A binder for this site had to reconcile two kinds of chemistry. The surface of the target, a DUF6894 domain-containing protein from Sphingomonadales, mixes nonpolar alanine, leucine and phenylalanine with many acidic side chains. Covering the nonpolar groups pays by shielding them from water, whereas covering a carboxylate is costly unless its hydrogen bonds are replaced.

The target had this sequence: MARFYFHIFNDETTIDEEGQELPDLAAAREAAVEAARELVCESVKKGHLNLDHRIEITGEGNARLMTVTFREAFTLTG

The starting binder was a nanobody: QVQLQESGGGLVQAGGSLKLSCTASGLTSRSYYLGWFRQIARKKREFVASIYYRGGDTNYLDSVKGRFIISRDDAKNTLYLQMNSLKPEDTAVYYCAAVGFRLIGNTLHFYEYWGQGTQVTVSS

Here is the predicted structure of the unmutated complex.
């Protein structure tokens, strides 16, 4: 168990000061991927999408652990 | 409404086995993971095991590795904990938990759902 923080960088910057206890980084990644998919859906509804927008996962002491971009949260084909 | 219900607790002799079940209802999104926690009398609730809803990756408290097995049956919306080689130190109230999350505005919010607990007592 460790505490993870999810910072969202899209058209605005939203810093997570509360965090959440999760079993490991893989759990944190899954949460970030699902959140990124929701943010992508909202952007598409507004008629635009920036695939370089991202969620950054940090740990205790603001340690940078992982970045999940909107591009990597889903699969594009066609 | 999310509801978690544990069953399968009881009294068992050291070296014995028990299988706990947790039936979940009201989990309508795929934005959660499931776990078991336990509370030993007068101590903080401690993590025991977790499994991710989608990937099936598992994690265990070190002292239960090799003895406890977490699993799930998606068709029954049921989480299991097979507890083998039980020791008196495993005596606790065992709780099923789900951690869900939801994006509200531009902030990721987490929600914890807990069952009522089931007593496991391991006699020497």
């Amino acid at each position: 168990m460790a505490r993870f923080y999810f910072h969202i960088f899209n058209d605005e910057t939203t810093i997570d000061e509360e965090g959440q206890e999760l079993p490991d980084l893989a759990a944190a990644r899954e949460a970030a991927v699902e959140a990124a998919r929701e943010l992508v859906c909202e952007s598409v509804k507004k008629g635009h999408l920036n695939l370089d927008h991202r969620i950054e996962i940090t740990g205790e002491g603001n340690a940078r652990l992982m970045t999940v971009t909107f591009r990597e949260a889903f699969t594009l084909t066609g | 409404q999310v509801q978690l219900q544990e069953s399968g607790g009881g009294l068992v002799q050291a070296g014995g086995s028990l299988k706990l079940s947790c039936t979940a209802s009201g989990l309508t999104s795929r934005s959660y993971y499931l776990g078991w926690f336990r509370q030993i009398a007068r101590k903080k609730r401690e993590f025991v095991a977790s499994i991710y809803y989608r990937g099936g990756d598992t994690n265990y408290l070190d002292s239960v590795k090799g003895r406890f097995i977490i699993s799930r049956d998606d068709a029954k919306n049921t989480l299991y904990l097979q507890m083998n080689s039980l020791k008196p130190e495993d005596t606790a109230v065992y709780y099923c938990a789900a951690v869900g999350f939801r994006l509200i505005g531009n902030t990721l919010h987490f929600y914890e759902y807990w069952g009522q607990g089931t007593q496991v007592t391991v006699s020497s």

Residues are numbered sequentially along each chain, without an antibody numbering scheme. All structures and binding outcomes here came from computation, not from measurement.

In the starting model, the nanobody's CDR3 loop lay across a target helix and the neighboring strands, while CDR2 met the beginning of that helix and the loop before it. Each candidate was made from the best design so far and compared with it.

The first candidate combined R30S in CDR1 with F110L in CDR3. The binder's Arg30 had only grazed the target's Glu34, whereas Phe110 rested against the target's Phe6, Gln20, Leu22 and Ala31. Computed binding went down, and no reliable pose emerged. Losing an aromatic ring from a largely nonpolar patch was a plausible cause, although the two changes could not be separated.

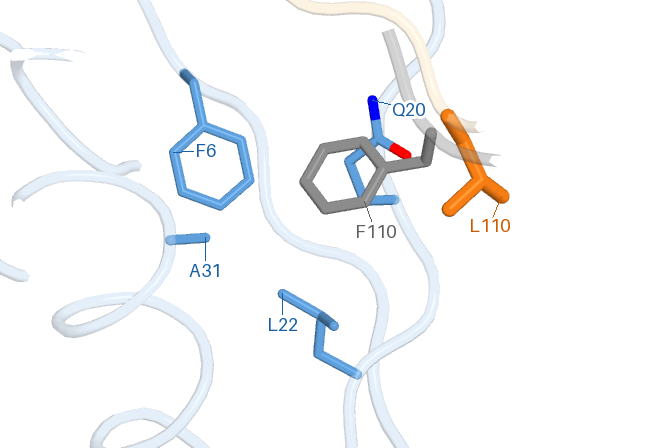
F110L beside the target's Phe6, Gln20, Leu22 and Ala31, with the old side chain in gray, the new one in orange and target residues in blue. Throughout, dashed lines are the polar contacts of just the one model drawn; the text follows the consensus of the predictions, so the two can differ.

Y33V replaced a CDR1 tyrosine that lay against the target's Pro23. Predicted affinity was about the same, and the starting design was retained. Valine only brushed Pro23 and Ala27, while the binder's Tyr52 gained contact with the target's Glu30 and lost its hydrogen bond to Asp24. The ring at position 33 appeared dispensable.

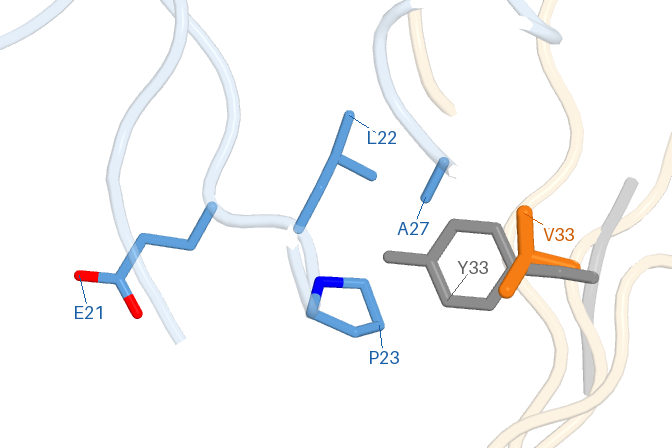
Y33V near the target's Leu22, Pro23 and Ala27.

N106T altered a CDR3 asparagine that hydrogen-bonded to Asn10 and Thr14 and leaned on Glu12, all in a target loop. The change was predicted to destabilize the complex severely, and the binder could no longer be placed with confidence. Threonine is also polar, but its shorter, branched side chain probably could not reproduce the bonds of an amide.

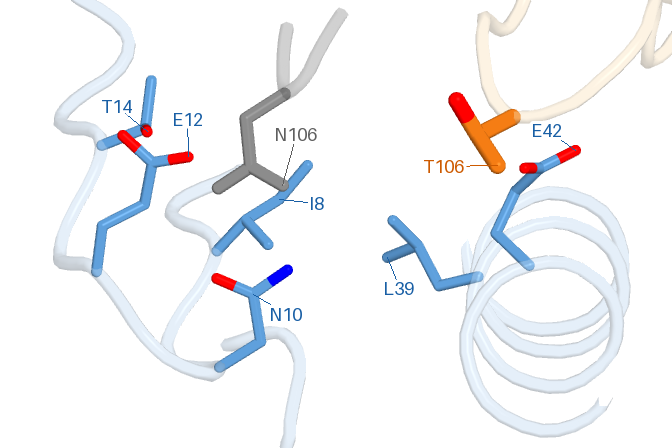
N106T, laid onto the earlier design's pose, with the target's Asn10, Glu12 and Thr14.

The next candidate carried Y33G and L108A. In the binder, Tyr33 touched the target's Pro23, and Leu108 of CDR3 lay against the target's Phe6 and Ala35. This was a far poorer predicted binder, with no dependable pose. Alanine may have left a cavity between strand and helix, and glycine may have loosened CDR1; either could have contributed.

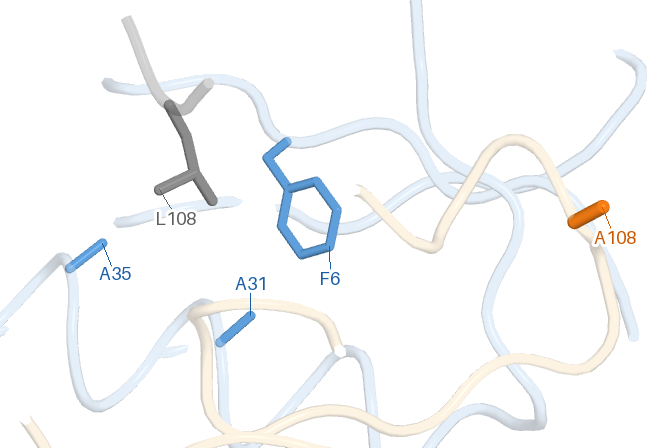
L108A, laid onto the earlier design's pose, with the target's Phe6, Ala31 and Ala35.

Y33I put another side chain in place of the tyrosine resting on the target's Pro23. Computed binding hardly moved, so the starting design remained the best design so far. Isoleucine settled against the target's Ala27, and the binder's Tyr52 again reached Glu30. Like valine, it seemed an adequate nonpolar substitute.

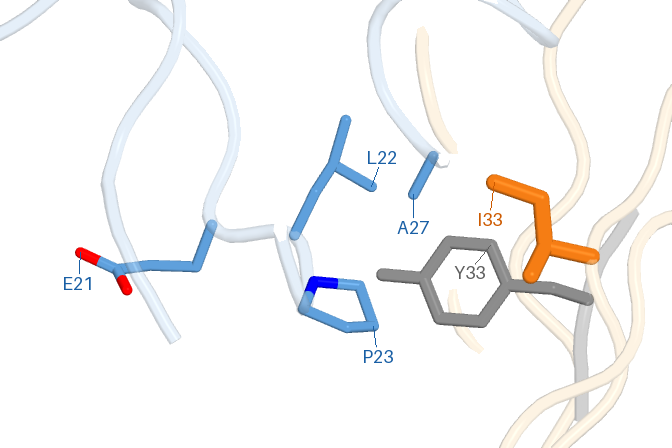
Y33I near the target's Leu22, Pro23 and Ala27.

Y32L changed the adjacent CDR1 tyrosine, which had no consistent contact with the target. Predicted affinity was higher, and the change was carried forward. Leucine packed against Glu30 and Ala31 of the target helix. Elsewhere, the binder's Asn106 lost its backbone hydrogen bond to the target's Thr14 but packed against that residue and Ile8. The likely gain came from fitting a compact nonpolar group onto helix surface that the tyrosine had left unused.

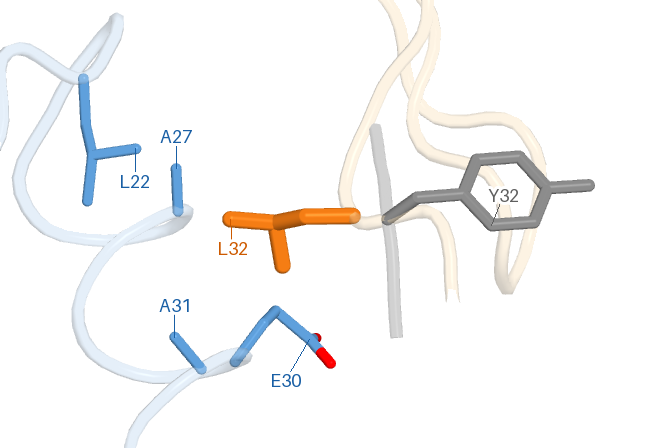
Y32L with the target's Ala27, Glu30 and Ala31.

Y52I and R54K were then made together in CDR2. Tyr52 had hydrogen-bonded to the target's Asp24 and to the backbone of Ala27, on which it also packed. Arg54 formed a salt bridge with the target's Glu34 but lay near the like-charged Arg37. Computed binding went up sharply, and this became the best design so far.

Ile52 covered the target's Ala26, Ala27 and Glu30, while Lys54 kept both the salt bridge and the nearby positive charge. The binder's Ser50 and Asn59 also gained contacts with the target's Pro23. A closer nonpolar fit at the start of the helix may have outweighed the lost hydrogen bonds, though neither change was tested alone.

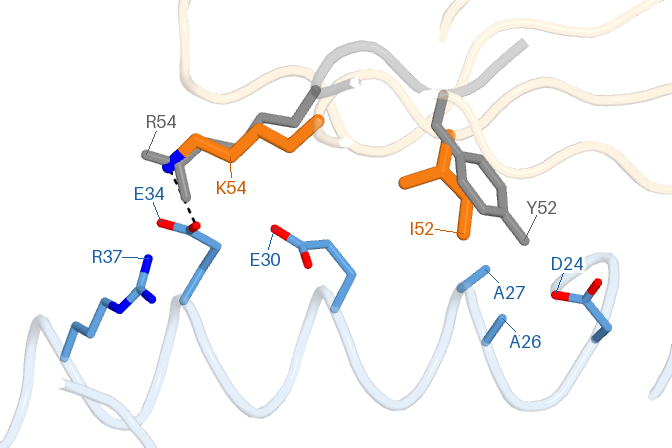
Y52I and R54K with the target's Asp24, Ala26, Ala27, Glu30, Glu34 and Arg37.

L103V shortened a CDR3 leucine that lay against the target's Glu38 and Leu39. Predicted affinity was essentially unchanged, and the change was not kept. Valine preserved those contacts, touched Ala35 and made a backbone hydrogen bond to Glu38. Either aliphatic side chain apparently sufficed here.

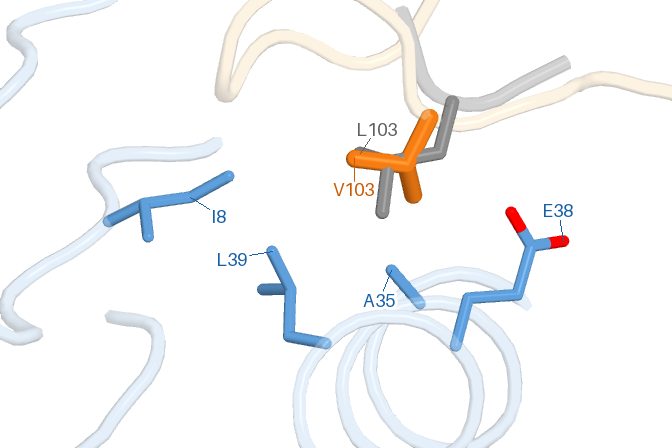
L103V with the target's Ala35, Glu38 and Leu39.

Another candidate paired N59D with F110L. The binder's Asn59, in CDR2, hydrogen-bonded to the target's Asp24 and the backbone of Pro23, and Phe110 occupied its patch on Phe6, Gln20, Leu22 and Ala31. The pair was expected to reduce affinity greatly. Asp59 lost those hydrogen bonds and set a negative charge beside Asp24. Leu110 no longer reached Phe6 or Ala31, and the binder's Glu112 lost its hydrogen bond to the target's Gln20. Charge repulsion and poorer packing were both credible causes.

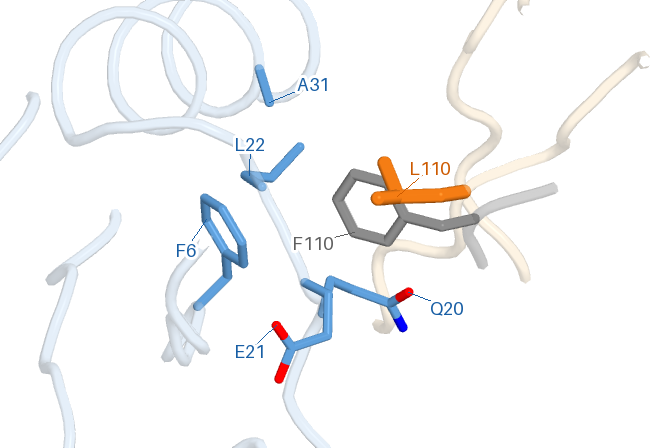
F110L with the target's Phe6, Gln20, Leu22 and Ala31.

K54N was combined with T107R. The binder's Lys54 was paired with the target's Glu34, close to Arg37, while Thr107 in CDR3 made only glancing contact with the target's Ile8 and Thr14. The result was a better predicted binder, and both changes were carried forward.

Asn54 gave up the salt bridge and hydrogen-bonded to the target's Glu30. Arg107 lay along the target's Thr14 and hydrogen-bonded to the backbone of Ile15. The benefit could have come from removing a positive charge near Arg37, from the longer reach of the new arginine, or from both.

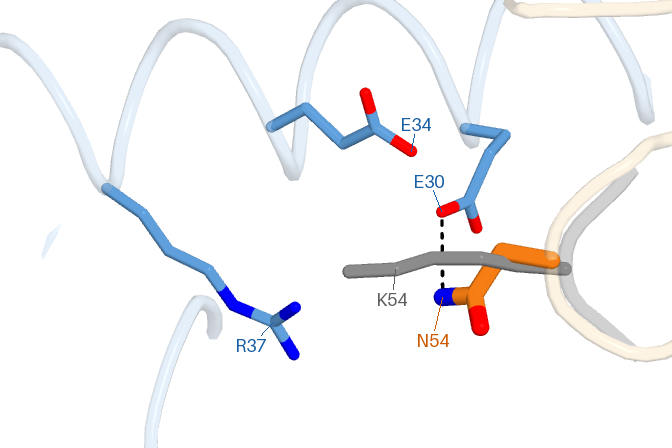
K54N with the target's Glu30, Glu34 and Arg37.

R107Q and F110I came next. The binder's Arg107 held the target's Thr14 and Ile15, and Phe110 spanned Phe6, Gln20, Leu22 and Ala31. Computed binding fell steeply. Gln107 hydrogen-bonded to the target's Asp16 instead. Ile110 retained Gln20 and Leu22 and added a backbone hydrogen bond to Gln20 but, like leucine, missed Phe6 and Ala31. The binder's Phe101 also lost contact with the helix alanines. An aliphatic group seemed unable to fill the ring's place, although the loss of arginine may have mattered too.

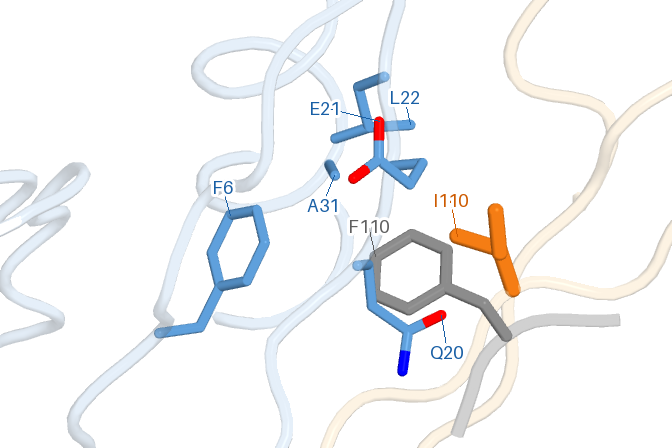
F110I with the target's Phe6, Gln20, Leu22 and Ala31.

L103V was tried again on the updated binder, whose Leu103 now touched the target's Ala35 as well as Glu38 and Leu39. Computed binding stayed about level. Valine kept these contacts and again made a backbone hydrogen bond to Glu38, evidently for no net gain, so leucine stayed.

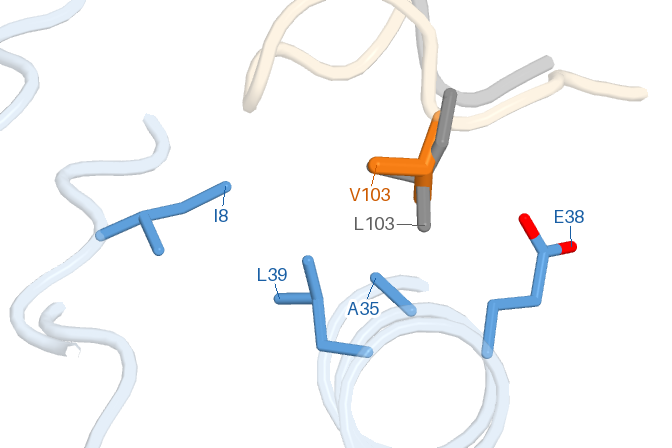
L103V on the updated binder, beside the target's Ala35, Glu38 and Leu39.

R30N was then added to L103V. The binder's Arg30 had no lasting target contact, and Leu103 lay on the target's Ala35, Glu38 and Leu39. The candidate was neither a better nor a poorer predicted binder and was set aside. Asn30 likewise made no steady contact, and valine behaved as before, suggesting that position 30 contributed little in this pose.

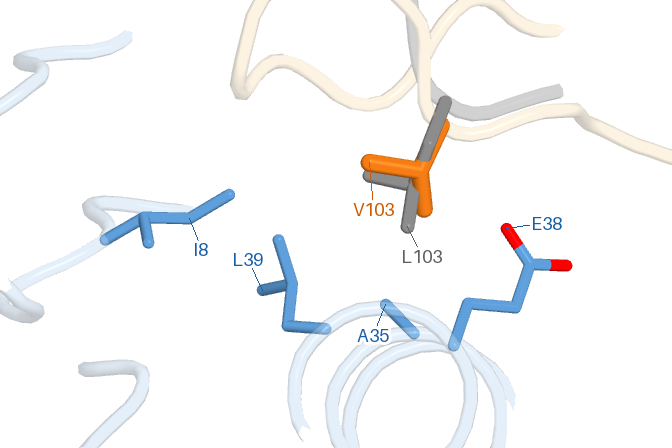
L103V with the target's Ile8, Ala35, Glu38 and Leu39.

F101D replaced a CDR3 phenylalanine that covered Ala31, Glu34 and Ala35 on the target helix. The change was predicted to destabilize the complex greatly. Aspartate found no stable partner, and the binder adopted a different pose. The original arrangement probably could not tolerate both losing a ring over the alanines and gaining a carboxylate near Glu34.

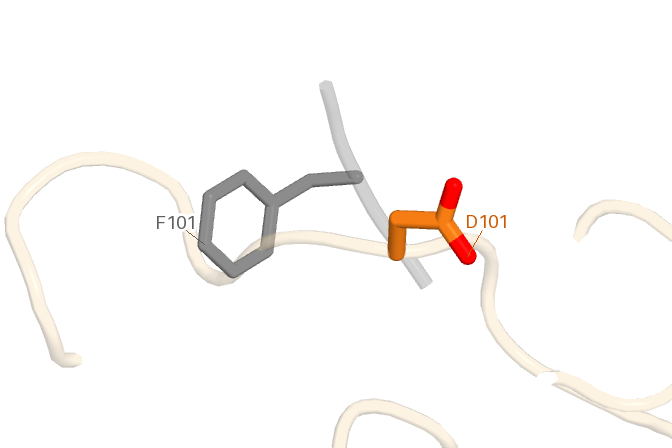
F101D, with the old binder laid onto the new pose and no target residue close enough to be drawn.

S50K was tested with L103V. The binder's Ser50, in CDR2, touched the target's Pro23, and Leu103 touched Ala35, Glu38 and Leu39. Predicted affinity showed no real change, and neither change was adopted. Valine made its usual contacts, and Lys50 formed a salt bridge with the target's Asp24. However, the binder's Asp57 now lay near that same carboxylate, and Asn59 lost its bond to the Pro23 backbone and its packing on Asp24. These costs may have canceled the new ion pair.

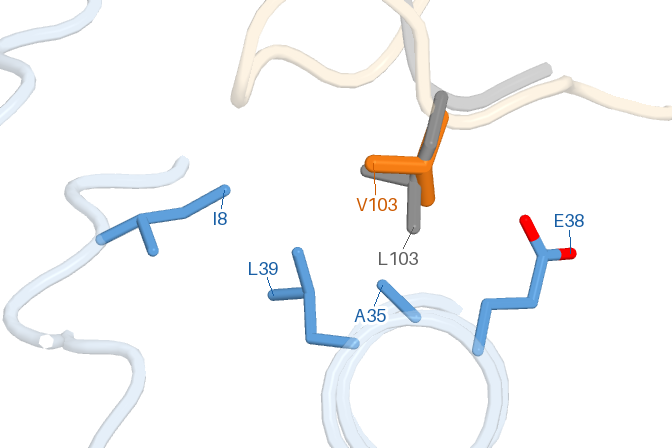
L103V beside the target's Ala35, Glu38 and Leu39.

L32F was also paired with L103V. The binder's Leu32 sat on the target's Glu30 and Ala31, with Leu103 farther along the helix at Ala35, Glu38 and Leu39. Predicted affinity was much lower. Phe32 left Glu30 and lay against Leu22, Ala27 and Ala31, while the binder's Ile52 lost the target's Ala26 and Asn59 lost its bond to Pro23.

Because L103V alone had been neutral, L32F was the likely cause. The bulkier ring may have disturbed the seating of CDR2, which would fit the earlier preference for leucine over tyrosine.

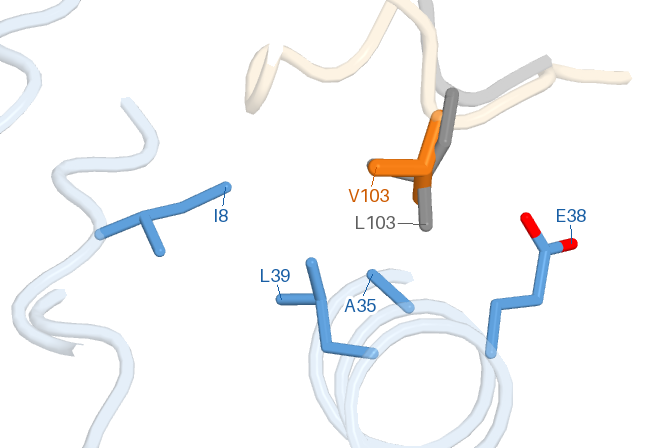
L103V near the target's Ile8, Ala35, Glu38 and Leu39.

A further candidate joined L103V to F110Y. The binder's Leu103 touched the target's Ala35, Glu38 and Leu39, and Phe110 touched Phe6, Gln20, Leu22 and Ala31. Computed binding went down. Valine kept its contacts, but Tyr110 retained only Gln20, and a new salt bridge from the binder's Arg30 to the target's Glu38 did not make up the difference. The added hydroxyl probably suited this tight, largely nonpolar patch poorly.

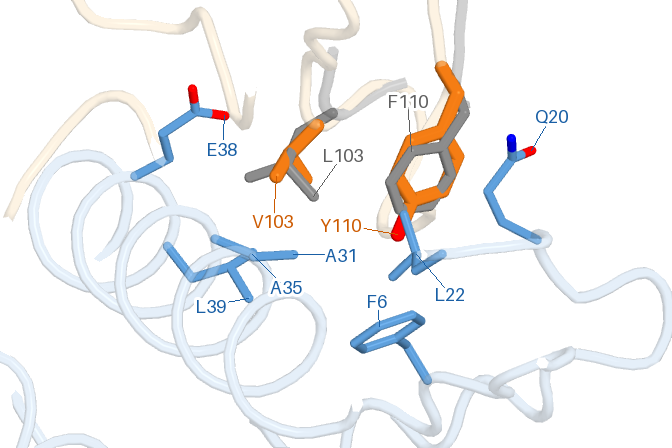
L103V and F110Y with the target's Phe6, Gln20, Leu22, Ala31, Ala35, Glu38 and Leu39.

N106F replaced the binder asparagine that hydrogen-bonded to the target's Asn10 and Thr14 and rested on Glu12. It was expected to reduce affinity substantially. Phenylalanine lost those loop contacts and lay against the target's Leu39 instead. As with threonine, the missing amide was the likely problem, and new nonpolar contact did not compensate.

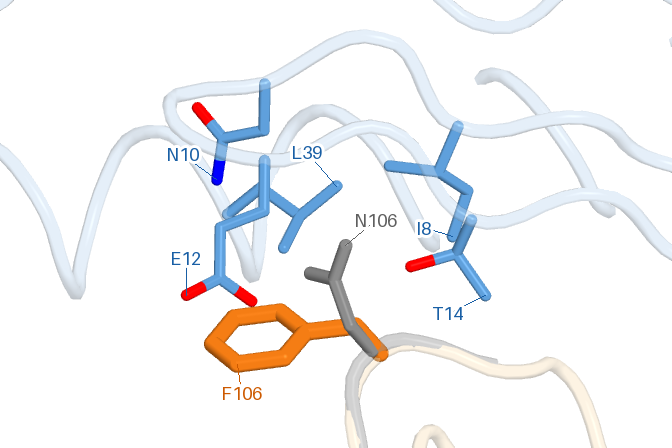
N106F with the target's Asn10, Glu12, Thr14 and Leu39.

F101Y and N106Y placed tyrosines at two CDR3 positions. Phe101 had covered the target's Ala31, Glu34 and Ala35, and Asn106 had engaged Asn10, Glu12 and Thr14. The candidate was a much poorer predicted binder. Tyr101 kept only Glu34, while Tyr106 turned to Leu39, as phenylalanine had. Loss of the asparagine could have explained the result by itself, so the cost of F101Y remained uncertain.

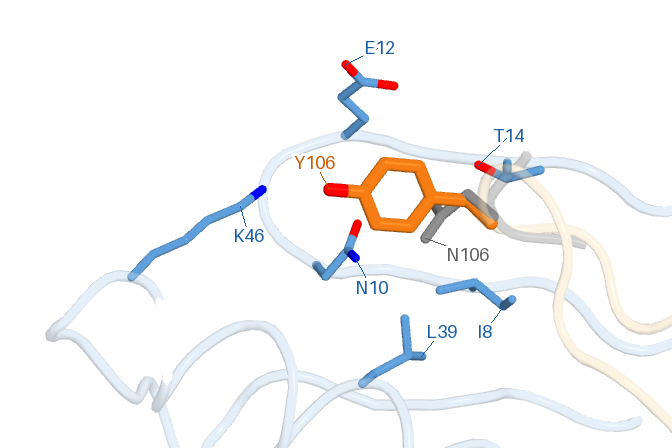
N106Y with the target's Asn10, Glu12, Thr14 and Leu39.

The best design overall was therefore the one produced by K54N and T107R. It differed from the start by Y32L, Y52I, R54N and T107R, had a confidently modelled interface and was a far better predicted binder.

Its sequence was: QVQLQESGGGLVQAGGSLKLSCTASGLTSRSLYLGWFRQIARKKREFVASIIYNGGDTNYLDSVKGRFIISRDDAKNTLYLQMNSLKPEDTAVYYCAAVGFRLIGNRLHFYEYWGQGTQVTVSS

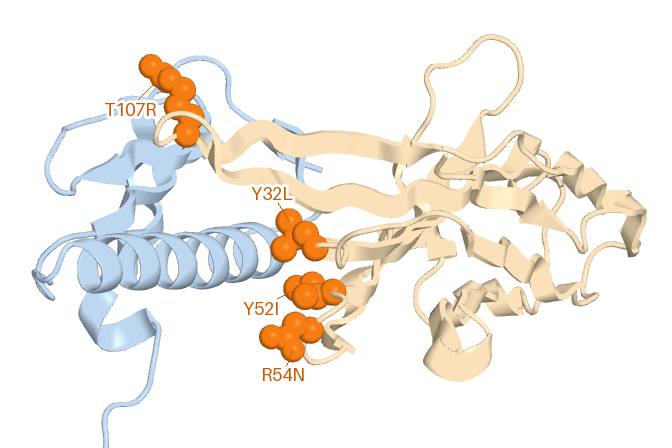
The final complex, with the target in pale blue, the binder in pale orange and side chains that differ from the start as orange spheres.

For this target, the predictions favored a closely fitted nonpolar center. The binder's Phe101 covered the target's Ala31 and Ala35, Phe110 reached Phe6, Leu22 and Ala31, and Leu108 lay between strand and helix, although its role was never tested alone. Toward the start of the helix, the favored designs had aliphatic side chains, Leu32 and Ile52. Binder positions 33 and 103 accepted other aliphatic residues, and position 30 appeared to matter little.

Around that center, the predictions favored precisely placed hydrogen bonds. The clearest case was the binder's Asn106, facing the target's Asn10 and Thr14. The best design also placed Asn59 at the target's Pro23 and Asp24, Asn54 at Glu30, and Arg107 at the Ile15 backbone. Additional salt bridges did not reliably raise predicted affinity. The designs that fared poorly pointed to avoiding carboxylates at binder positions 59 and 101, aromatic rings at 32 and 106, threonine at 106, and aliphatic or hydroxyl-bearing substitutes for Phe110.